# Mutating a minibinder against an archaeal nuclear transport factor 2 family protein

The target is a nuclear transport factor 2 family protein from Archaea, possibly a single domain of it.

Target sequence: MTNAKDVVNGFQKALGKGDFKAARTFLDDHLKFVGPFESFDRPEPYLASLERLHHIIARVEPKKMFVDGDDVCLLYDMVTNTPAGTAFISEWHQVRGDKIAAIRVVFDPRPFVPMFNR

Starting binder sequence: MSKEERKRRIFKILREIGEKAKRLEDKPIDEVLEALKALVKEYWPYLSKNEKGVVIFVILQDLDRYKERWGLKSYEELKKKAKAVLAKVAE

Co-folded model of the target and the binder:
């Protein structure tokens, strides 16, 4: 049986390769995403937002992973090629079966406000 | 130009892009794209590669928010149309 850690690691690996078709397979059709600037209630607009981020992300530097049952929380630095610099991000995944059903992202949004025109 | 001056310049450009896209949200997509192309063309020779990436990110983000008004059903369709117009900025 696939555990929550493996589901989230698979999703993150697909994103790291820029393989959004593979990344989609880890997401529930009714995915709920909530972040400081955007919320989505389907996976496709969420993945489109991640694809756009390719233009400004230099790298992701993992820091820590916490796993508690179906909850997986990643702590990482998102290093950008922008004046906003690096964001330290907390990303909480809630897994249901072999799919991610919810993602909540928290970081200090203030340096990024000029780039997000909500 | 100092790092702080470059930062102020890029943020000013990003604000102008956002304001233009919002002001033209009820116009045909081709009119919006030509207006954004004209705005960006003025700055493009002076932007670094990283700054160009930020500009592209913001343009795509702003356009994606309004794409349904133009009958564009997917982000892929929008991306193709926007990239074709923006590729001509360097010409």
């Amino acid at each position: 049986m696939t555990n929550a850690k493996d589901v989230v690691n698979g999703f993150q690996k697909a994103l790291g390769k820029g393989d959004f078709k593979a990344a989609r397979t880890f997401l529930d059709d009714h995915l709920k995403f909530v972040g400081p600037f955007e919320s989505f209630d389907r996976p496709e607009p969420y993945l489109a937002s991640l694809e756009r981020l390719h233009h400004i992300i230099a790298r992701v530097e993992p820091k820590k992973m916490f796993v508690d049952g179906d909850d997986v929380c990643l702590l990482y630095d998102m290093v950008t090629n922008t004046p906003a610099g690096t964001a330290f991000i907390s990303e909480w995944h809630q897994v249901r079966g072999d799919k991610i059903a919810a993602i909540r992202v928290v970081f200090d949004p203030r340096p990024f406000v000029p780039m997000f025109n909500r | 130009m100092s790092k702080e001056e470059r930062k102020r310049r890029i943020f000013k450009i990003l604000r102008e892009i956002g304001e233009k896209a919002k002001r033209l949200e009820d116009k045909p997509i081709d009119e919006v794209l030509e207006a954004l192309k004209a705005l960006v063309k003025e700055y493009w020779p002076y932007l670094s590669k990283n700054e160009k990436g930020v500009v592209i990110f913001v343009i795509l983000q702003d356009l994606d928010r309004y794409k349904e008004r133009w009958g564009l059903k997917s982000y892929e369709e929008l991306k193709k149309k926007a990239k074709a117009v923006l590729a001509k900025v360097a010409e």

All the structures and binding outcomes here are predicted by computation, and none has been measured.

## Step 1: F11Y

With F11Y, in the binder's first helix, the modelled interaction gets stronger. Tyr11 rests against target Pro83 and Pro114 just as Phe11 does, and aromatic rings generally stack well on proline. The unchanged contacts don't reveal why the added hydroxyl helps. The mutation is carried forward.

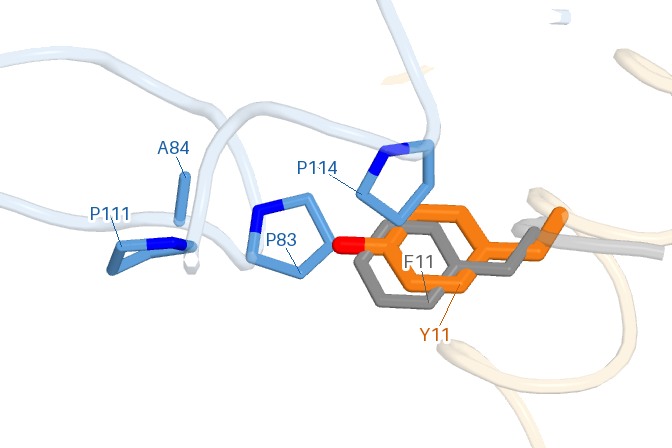
F11Y beside target Pro83 and Pro114, with the old side chain in gray, the new one in orange and target residues in blue. The close-ups each come from a single predicted structure, whose polar contacts are dashed; the text follows the consensus of the predictions, so the two can differ.

## Step 2: G53T, Q61W, D64E, R65L

Combining G53T, Q61W, D64E and R65L in helix 3 puts the design far behind in the prediction. Beforehand, binder Gln61 hydrogen-bonds to the backbone of target Met115, and binder Asp64 forms a salt bridge with target Arg52. The variant cannot be placed reliably on the target. A bulky tryptophan may disrupt this polar patch, but no single mutation can be blamed.

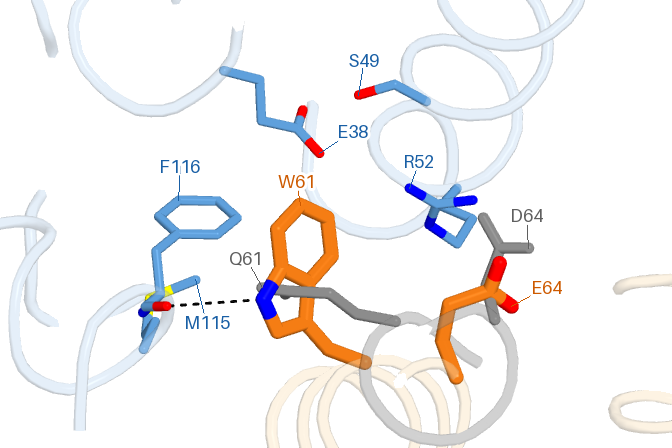
Q61W and D64E near target Arg52, Met115 and Phe116.

## Step 3: L14F, K88E

The L14F, K88E variant is expected to be a much weaker binder. In helix 1, Leu14 touches target Met115 and makes a backbone hydrogen bond to target Arg118. Phe14 reaches target Pro114 as well as Met115, but the hydrogen bond disappears. Binder position 88, in helix 4, has no lasting contact either way. The larger ring may shift the local fit, though the charge reversal could also matter.

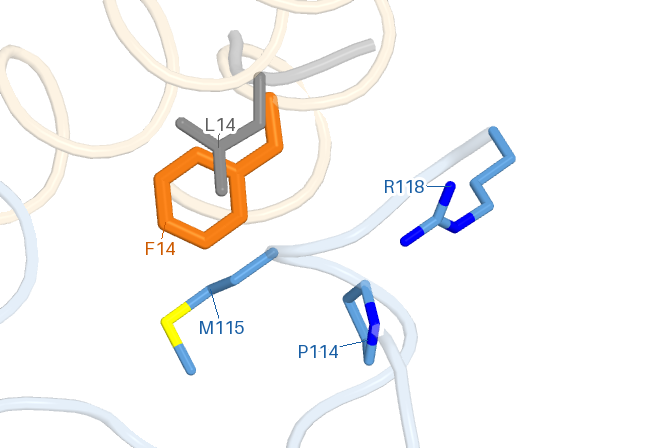
L14F with target Pro114, Met115 and Arg118.

## Step 4: Y11E, F57T

Y11E with F57T is far inferior by the score. Both remove aromatic rings: Tyr11 from the target's prolines, and Phe57, in helix 3, from among target Arg52, Leu53, Ile56 and Phe116. No dependable binding arrangement emerges, probably because a carboxylate and a small polar side chain cover these largely nonpolar surfaces poorly.

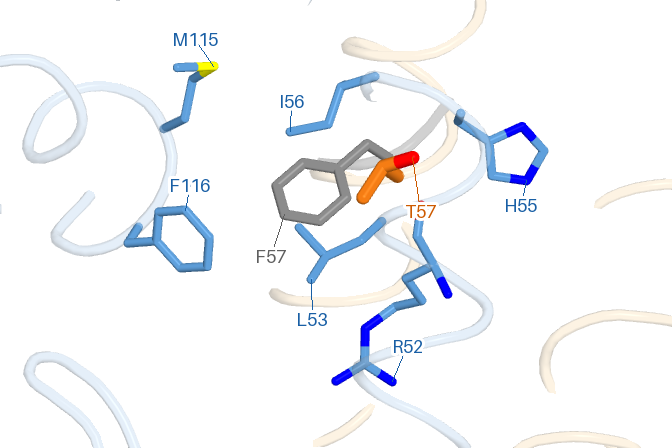
F57T, overlaid on the earlier pose, among target Arg52, Leu53, Ile56 and Phe116.

## Step 5: L14I, F57D, V58I, D64V

The modelled interaction gets much weaker with L14I, F57D, V58I and D64V, and the binder's placement becomes uncertain. Aspartate brings a charge to the hydrophobic site of binder Phe57, while Val64 cannot form a salt bridge with target Arg52. Either could be costly, and the effects of the milder isoleucine swaps can't be separated out.

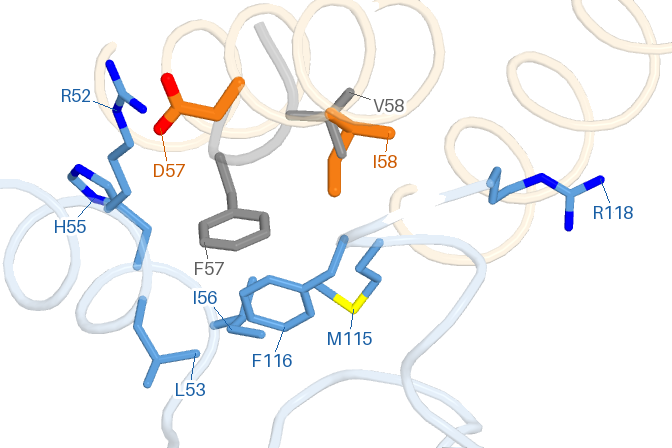
F57D and V58I near target Leu53, Ile56, Met115 and Arg118.

## Step 6: G18N, L60A

G18N plus L60A comes out far behind in the prediction. In the best design so far, Gly18 in helix 1 just grazes target Arg118, and Leu60 in helix 3 lies against target Arg52. Asparagine might crowd the first site and alanine leave a gap at the second, but there is no trustworthy model of the complex to check.

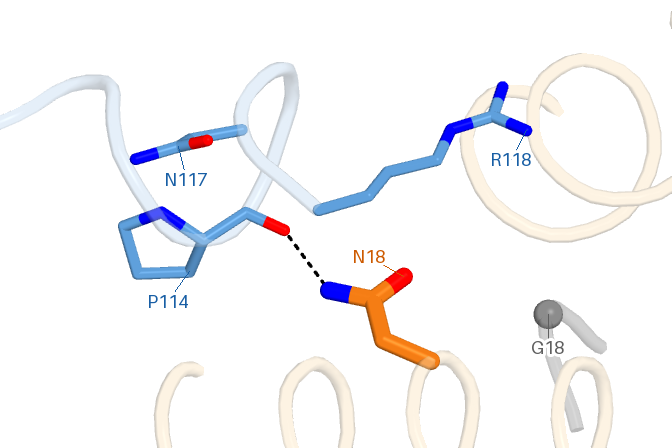
G18N with target Pro114, Asn117 and Arg118.

## Step 7: V54S, I56G, L60R, Y75Q

V54S, I56G, L60R and Y75Q together give a much weaker predicted binder, with no clear docking position. The original side chains cover a broad area of the target: Val54 meets its Thr82 and Met115, Ile56 its His55, Leu60 its Arg52, and Tyr75, from helix 4, its Ala48 and Arg52. Removing that packing while setting a positive charge beside target Arg52 plausibly explains the drop.

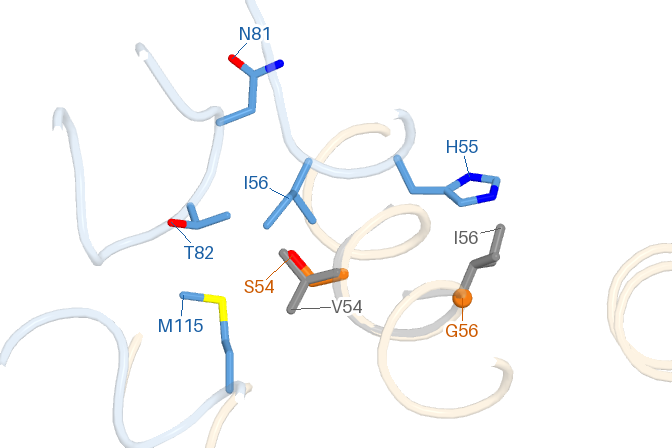
V54S and I56G, superimposed on the earlier pose, near target His55, Thr82 and Met115.

## Step 8: D62Q, K67A

D62Q and K67A, both in helix 3, come out ahead in the prediction. Binder Asp62 has a salt bridge to target Arg118 that Gln62 gives up, while position 67 has no steady partner before or after. Elsewhere, binder Glu68 gains a salt bridge with target Arg42, Val58 moves from target Arg118 to Met115, and Gln61 meets target Arg52, although Val54 and Asp64 lose some packing. The benefit may come from this resettling of the helix. Both mutations join F11Y.

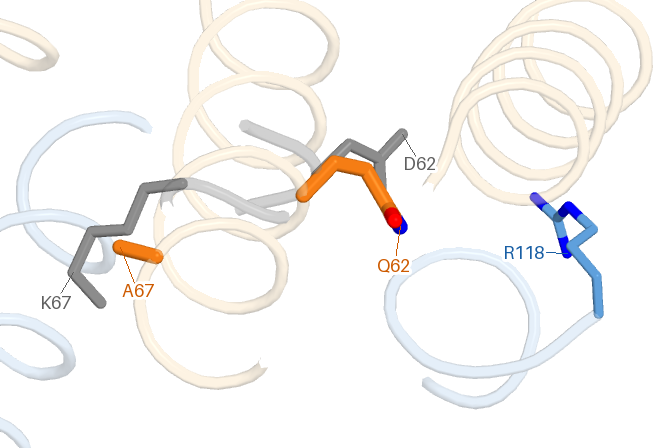
D62Q and K67A with target Arg118.

## Step 9: G53N, V54T

Adding G53N and V54T in helix 3 makes the modelled interaction weaker. Locally, little changes: binder position 53 still only brushes target His55 and Ile56, and position 54 still sits on target Thr82. The cost may be indirect, since binder Gln61 switches its hydrogen bond from the target's Met115 backbone to Arg52, and binder Glu68 loses its salt bridge.

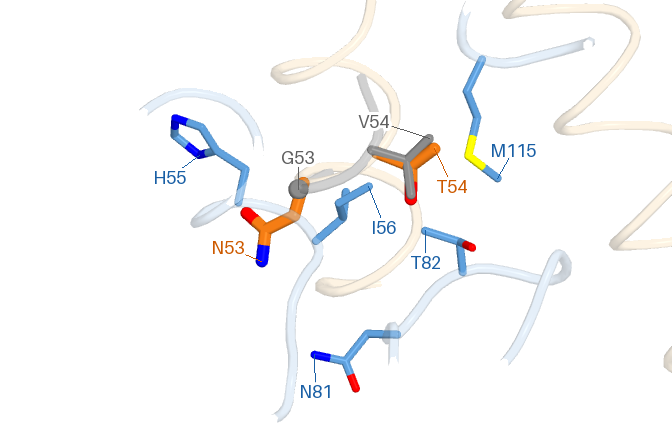
G53N and V54T near target His55, Ile56 and Thr82.

## Step 10: Y11L, R15W, V54D, V58Y

By the score, the set Y11L, R15W, V54D and V58Y is far inferior, and it yields no convincing complex. It takes the ring off the target's prolines, puts a charge where binder Val54 meets target Thr82, and enlarges the side chain facing target Met115. Any of these could hurt, as could replacing binder Arg15, despite its lack of a stable contact.

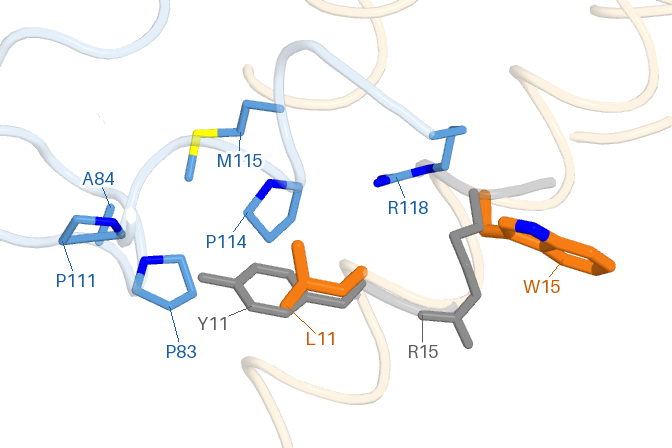
Y11L and R15W, laid over the earlier pose, near target Pro83, Pro114 and Arg118.

## Step 11: K7V, N50D

With K7V and N50D, the design is expected to bind much more weakly. Val7, in helix 1, keeps lysine's contact with target Pro83, and Asp50, in helix 3, keeps asparagine's with target Asn81. Farther away, binder Gln61 and Glu68 lose touch with target Arg52 and Arg42, respectively. These shifts don't clearly explain so large a drop.

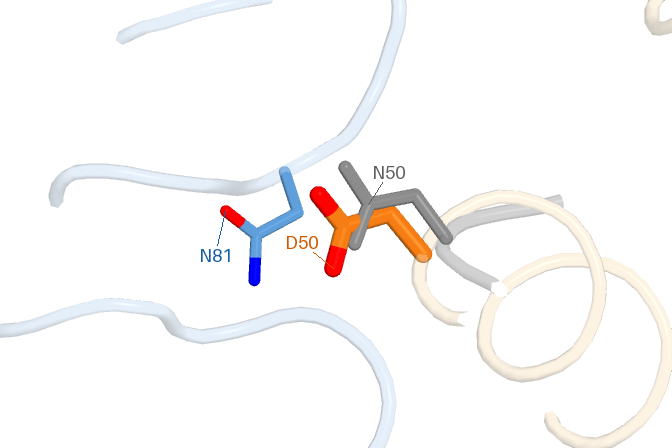
N50D beside target Asn81.

## Step 12: F57Y

F57Y alone finishes about level in the prediction. The tyrosine ring still lies against target Arg52, Leu53 and Ile56, and exchanges Phe116 for Met115. This site appears to tolerate a hydroxyl when the ring is preserved. With no clear gain, the binder keeps Phe57.

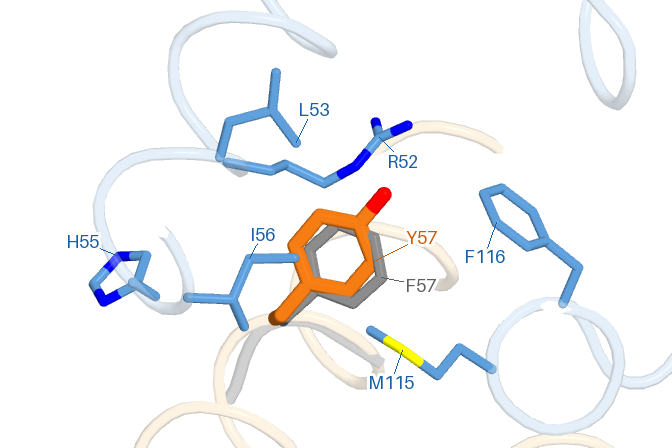
F57Y among target Arg52, Leu53, Ile56, Met115 and Phe116.

## Step 13: Y11W, F57R, L60Q, R65K

Predicted binding is much weaker after Y11W, F57R, L60Q and R65K, and the binder finds no well-defined position. Its Phe57 and Leu60, which supply nonpolar packing around target Arg52, become charged and polar. Repulsion between binder Arg57 and that arginine is a reasonable suspect, though the other mutations may contribute.

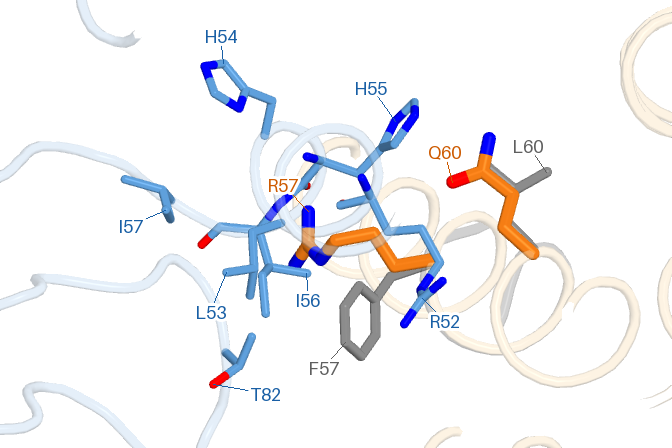
F57R and L60Q, mapped onto the earlier pose, near target Arg52, Leu53 and Ile56.

## Step 14: R15W, V54L, Q61Y, D64I

The variant carrying R15W, V54L, Q61Y and D64I falls far behind in the prediction. Isoleucine cannot reproduce the salt bridge from binder Asp64 to target Arg52, and tyrosine may be too large where binder Gln61 fits against target Arg52 and Phe116. Both explanations are tentative because the new binding geometry is unresolved.

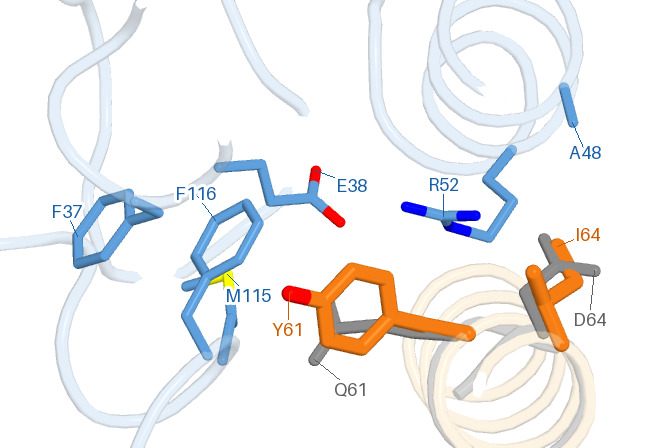
Q61Y and D64I, overlaid on the earlier pose, near target Arg52, Met115 and Phe116.

## Step 15: L14K, E68R

L14K with E68R makes the modelled interaction much weaker, leaving no reliable pose. Lysine introduces a charge where binder Leu14 covers target Met115, and arginine reverses the charge that pairs binder Glu68 with target Arg42. Both look unfavorable, and this step can't distinguish them.

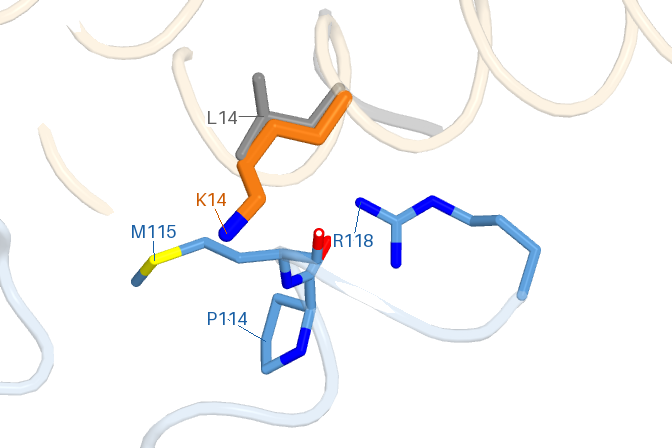
L14K, placed on the earlier pose, with target Pro114, Met115 and Arg118.

## Step 16: I10L, G53N, V54T, D64N

The combination of I10L, G53N, V54T and D64N is superior by the score. In helix 1, Leu10 settles onto target Pro83, which Ile10 only skims. Binder Thr54 reaches target Met115 as well as Thr82, while Asn53 stays marginal. Binder Asn64 rests against target Arg52 in place of the salt bridge, and Gln61 hydrogen-bonds to that arginine instead of the target's Met115 backbone. Binder Leu14 also gains target Pro114.

Since G53N and V54T lose ground by themselves in step 9, the turnaround appears to need I10L, D64N or both, perhaps through fuller coverage of the target's prolines. All four mutations are kept.

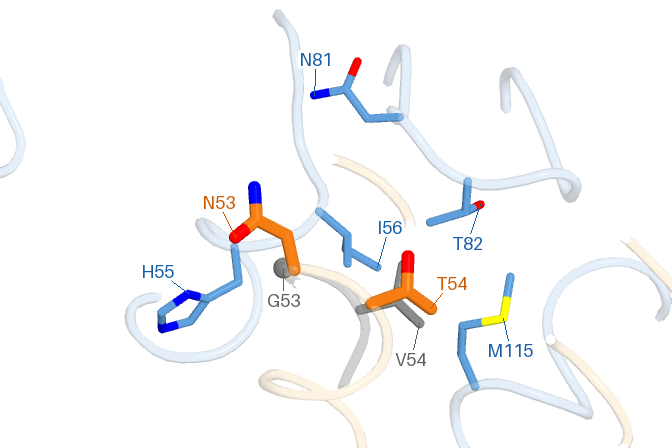
G53N and V54T with target His55, Ile56, Thr82 and Met115.

## Step 17: R15T

R15T, in helix 1, is expected to give a weaker binder. Neither side chain holds a consistent target contact, but neighboring Leu14 slips off target Pro114. Threonine's lower helix propensity could be responsible, although the contacts alone don't establish a cause.

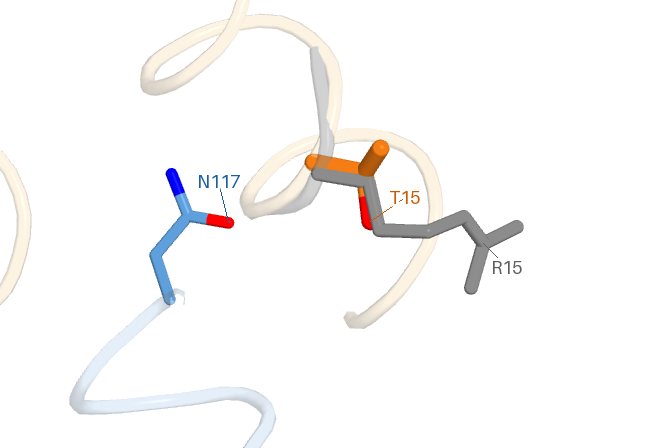
R15T with target Asn117.

## Step 18: N50D

On its own, N50D leaves the modelled interaction essentially unchanged. Either side chain sits against target Asn81, and binder Leu14 loses target Pro114 without evident cost. This points toward K7V as the problem in step 11, though the surrounding sequence now differs. The binder retains Asn50.

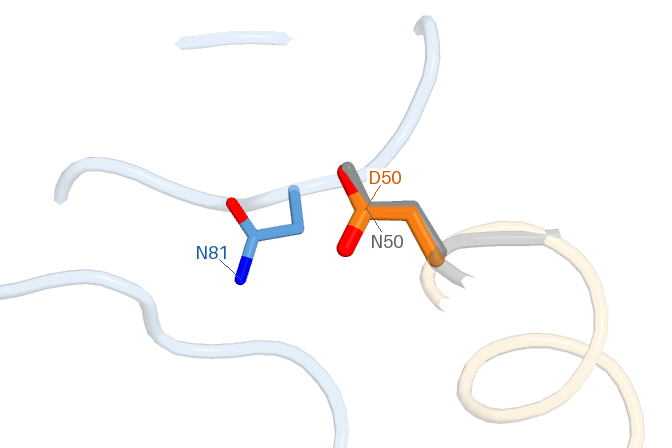
N50D next to target Asn81.

## Step 19: E68R

E68R roughly ties with the best design so far in the prediction and is not adopted. By now binder Glu68 has no persistent target partner, and Arg68 finds none. That casts suspicion on L14K in step 15, with the caveat that Glu68 still has a salt bridge to lose in that earlier design.

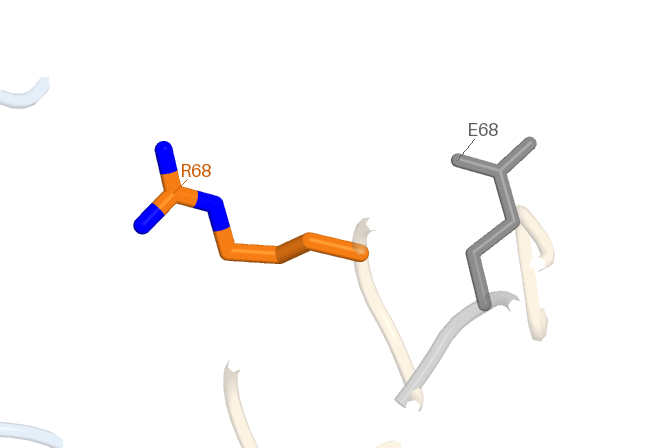
E68R, with no target residue near enough to draw.

## The final design

The overall best is the design from step 16, carrying I10L, F11Y, G53N, V54T, D62Q, D64N and K67A. It is predicted to be a much stronger binder than the starting sequence, with a confidently modelled interface.

Final binder sequence: MSKEERKRRLYKILREIGEKAKRLEDKPIDEVLEALKALVKEYWPYLSKNEKNTVIFVILQQLNRYAERWGLKSYEELKKKAKAVLAKVAE

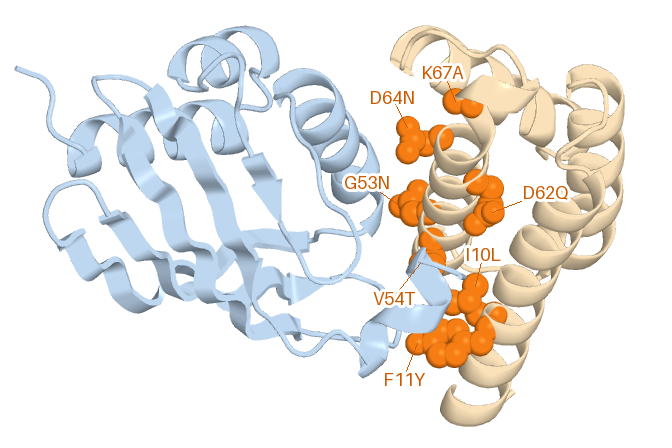
The final complex, with the target in pale blue, the binder in pale orange and the mutated side chains as orange spheres.

## What this target wants from a binder

The predictions favor an aromatic ring at binder position 57, either phenylalanine or tyrosine, against target Arg52, Leu53, Ile56 and Met115. They also favor covering target Pro83, Pro114 and Met115 with binder Leu10, Tyr11 and Leu14, supported by the compact Thr54 and Val58. Tyrosine at position 11 is the only gain shown by a lone mutation.

Around target Arg52, the preferred design combines packing from Leu60 and Tyr75 with the neutral amides Gln61 and Asn64, so a salt bridge there appears optional. It also retains binder Ile56 against target His55, Lys7 against target Pro83, and the salt bridge from Lys79 to target Glu51. Binder Arg15 is better left alone than changed to threonine, whereas positions 50 and 68 tolerate the charge changes tried in the final design.

The predictions disfavor variants with small or charged residues at binder position 57, phenylalanine or lysine at 14, large aromatics at 61, or replacements for Leu60. Each of those warnings comes from mutations made in combination, so their individual costs remain uncertain.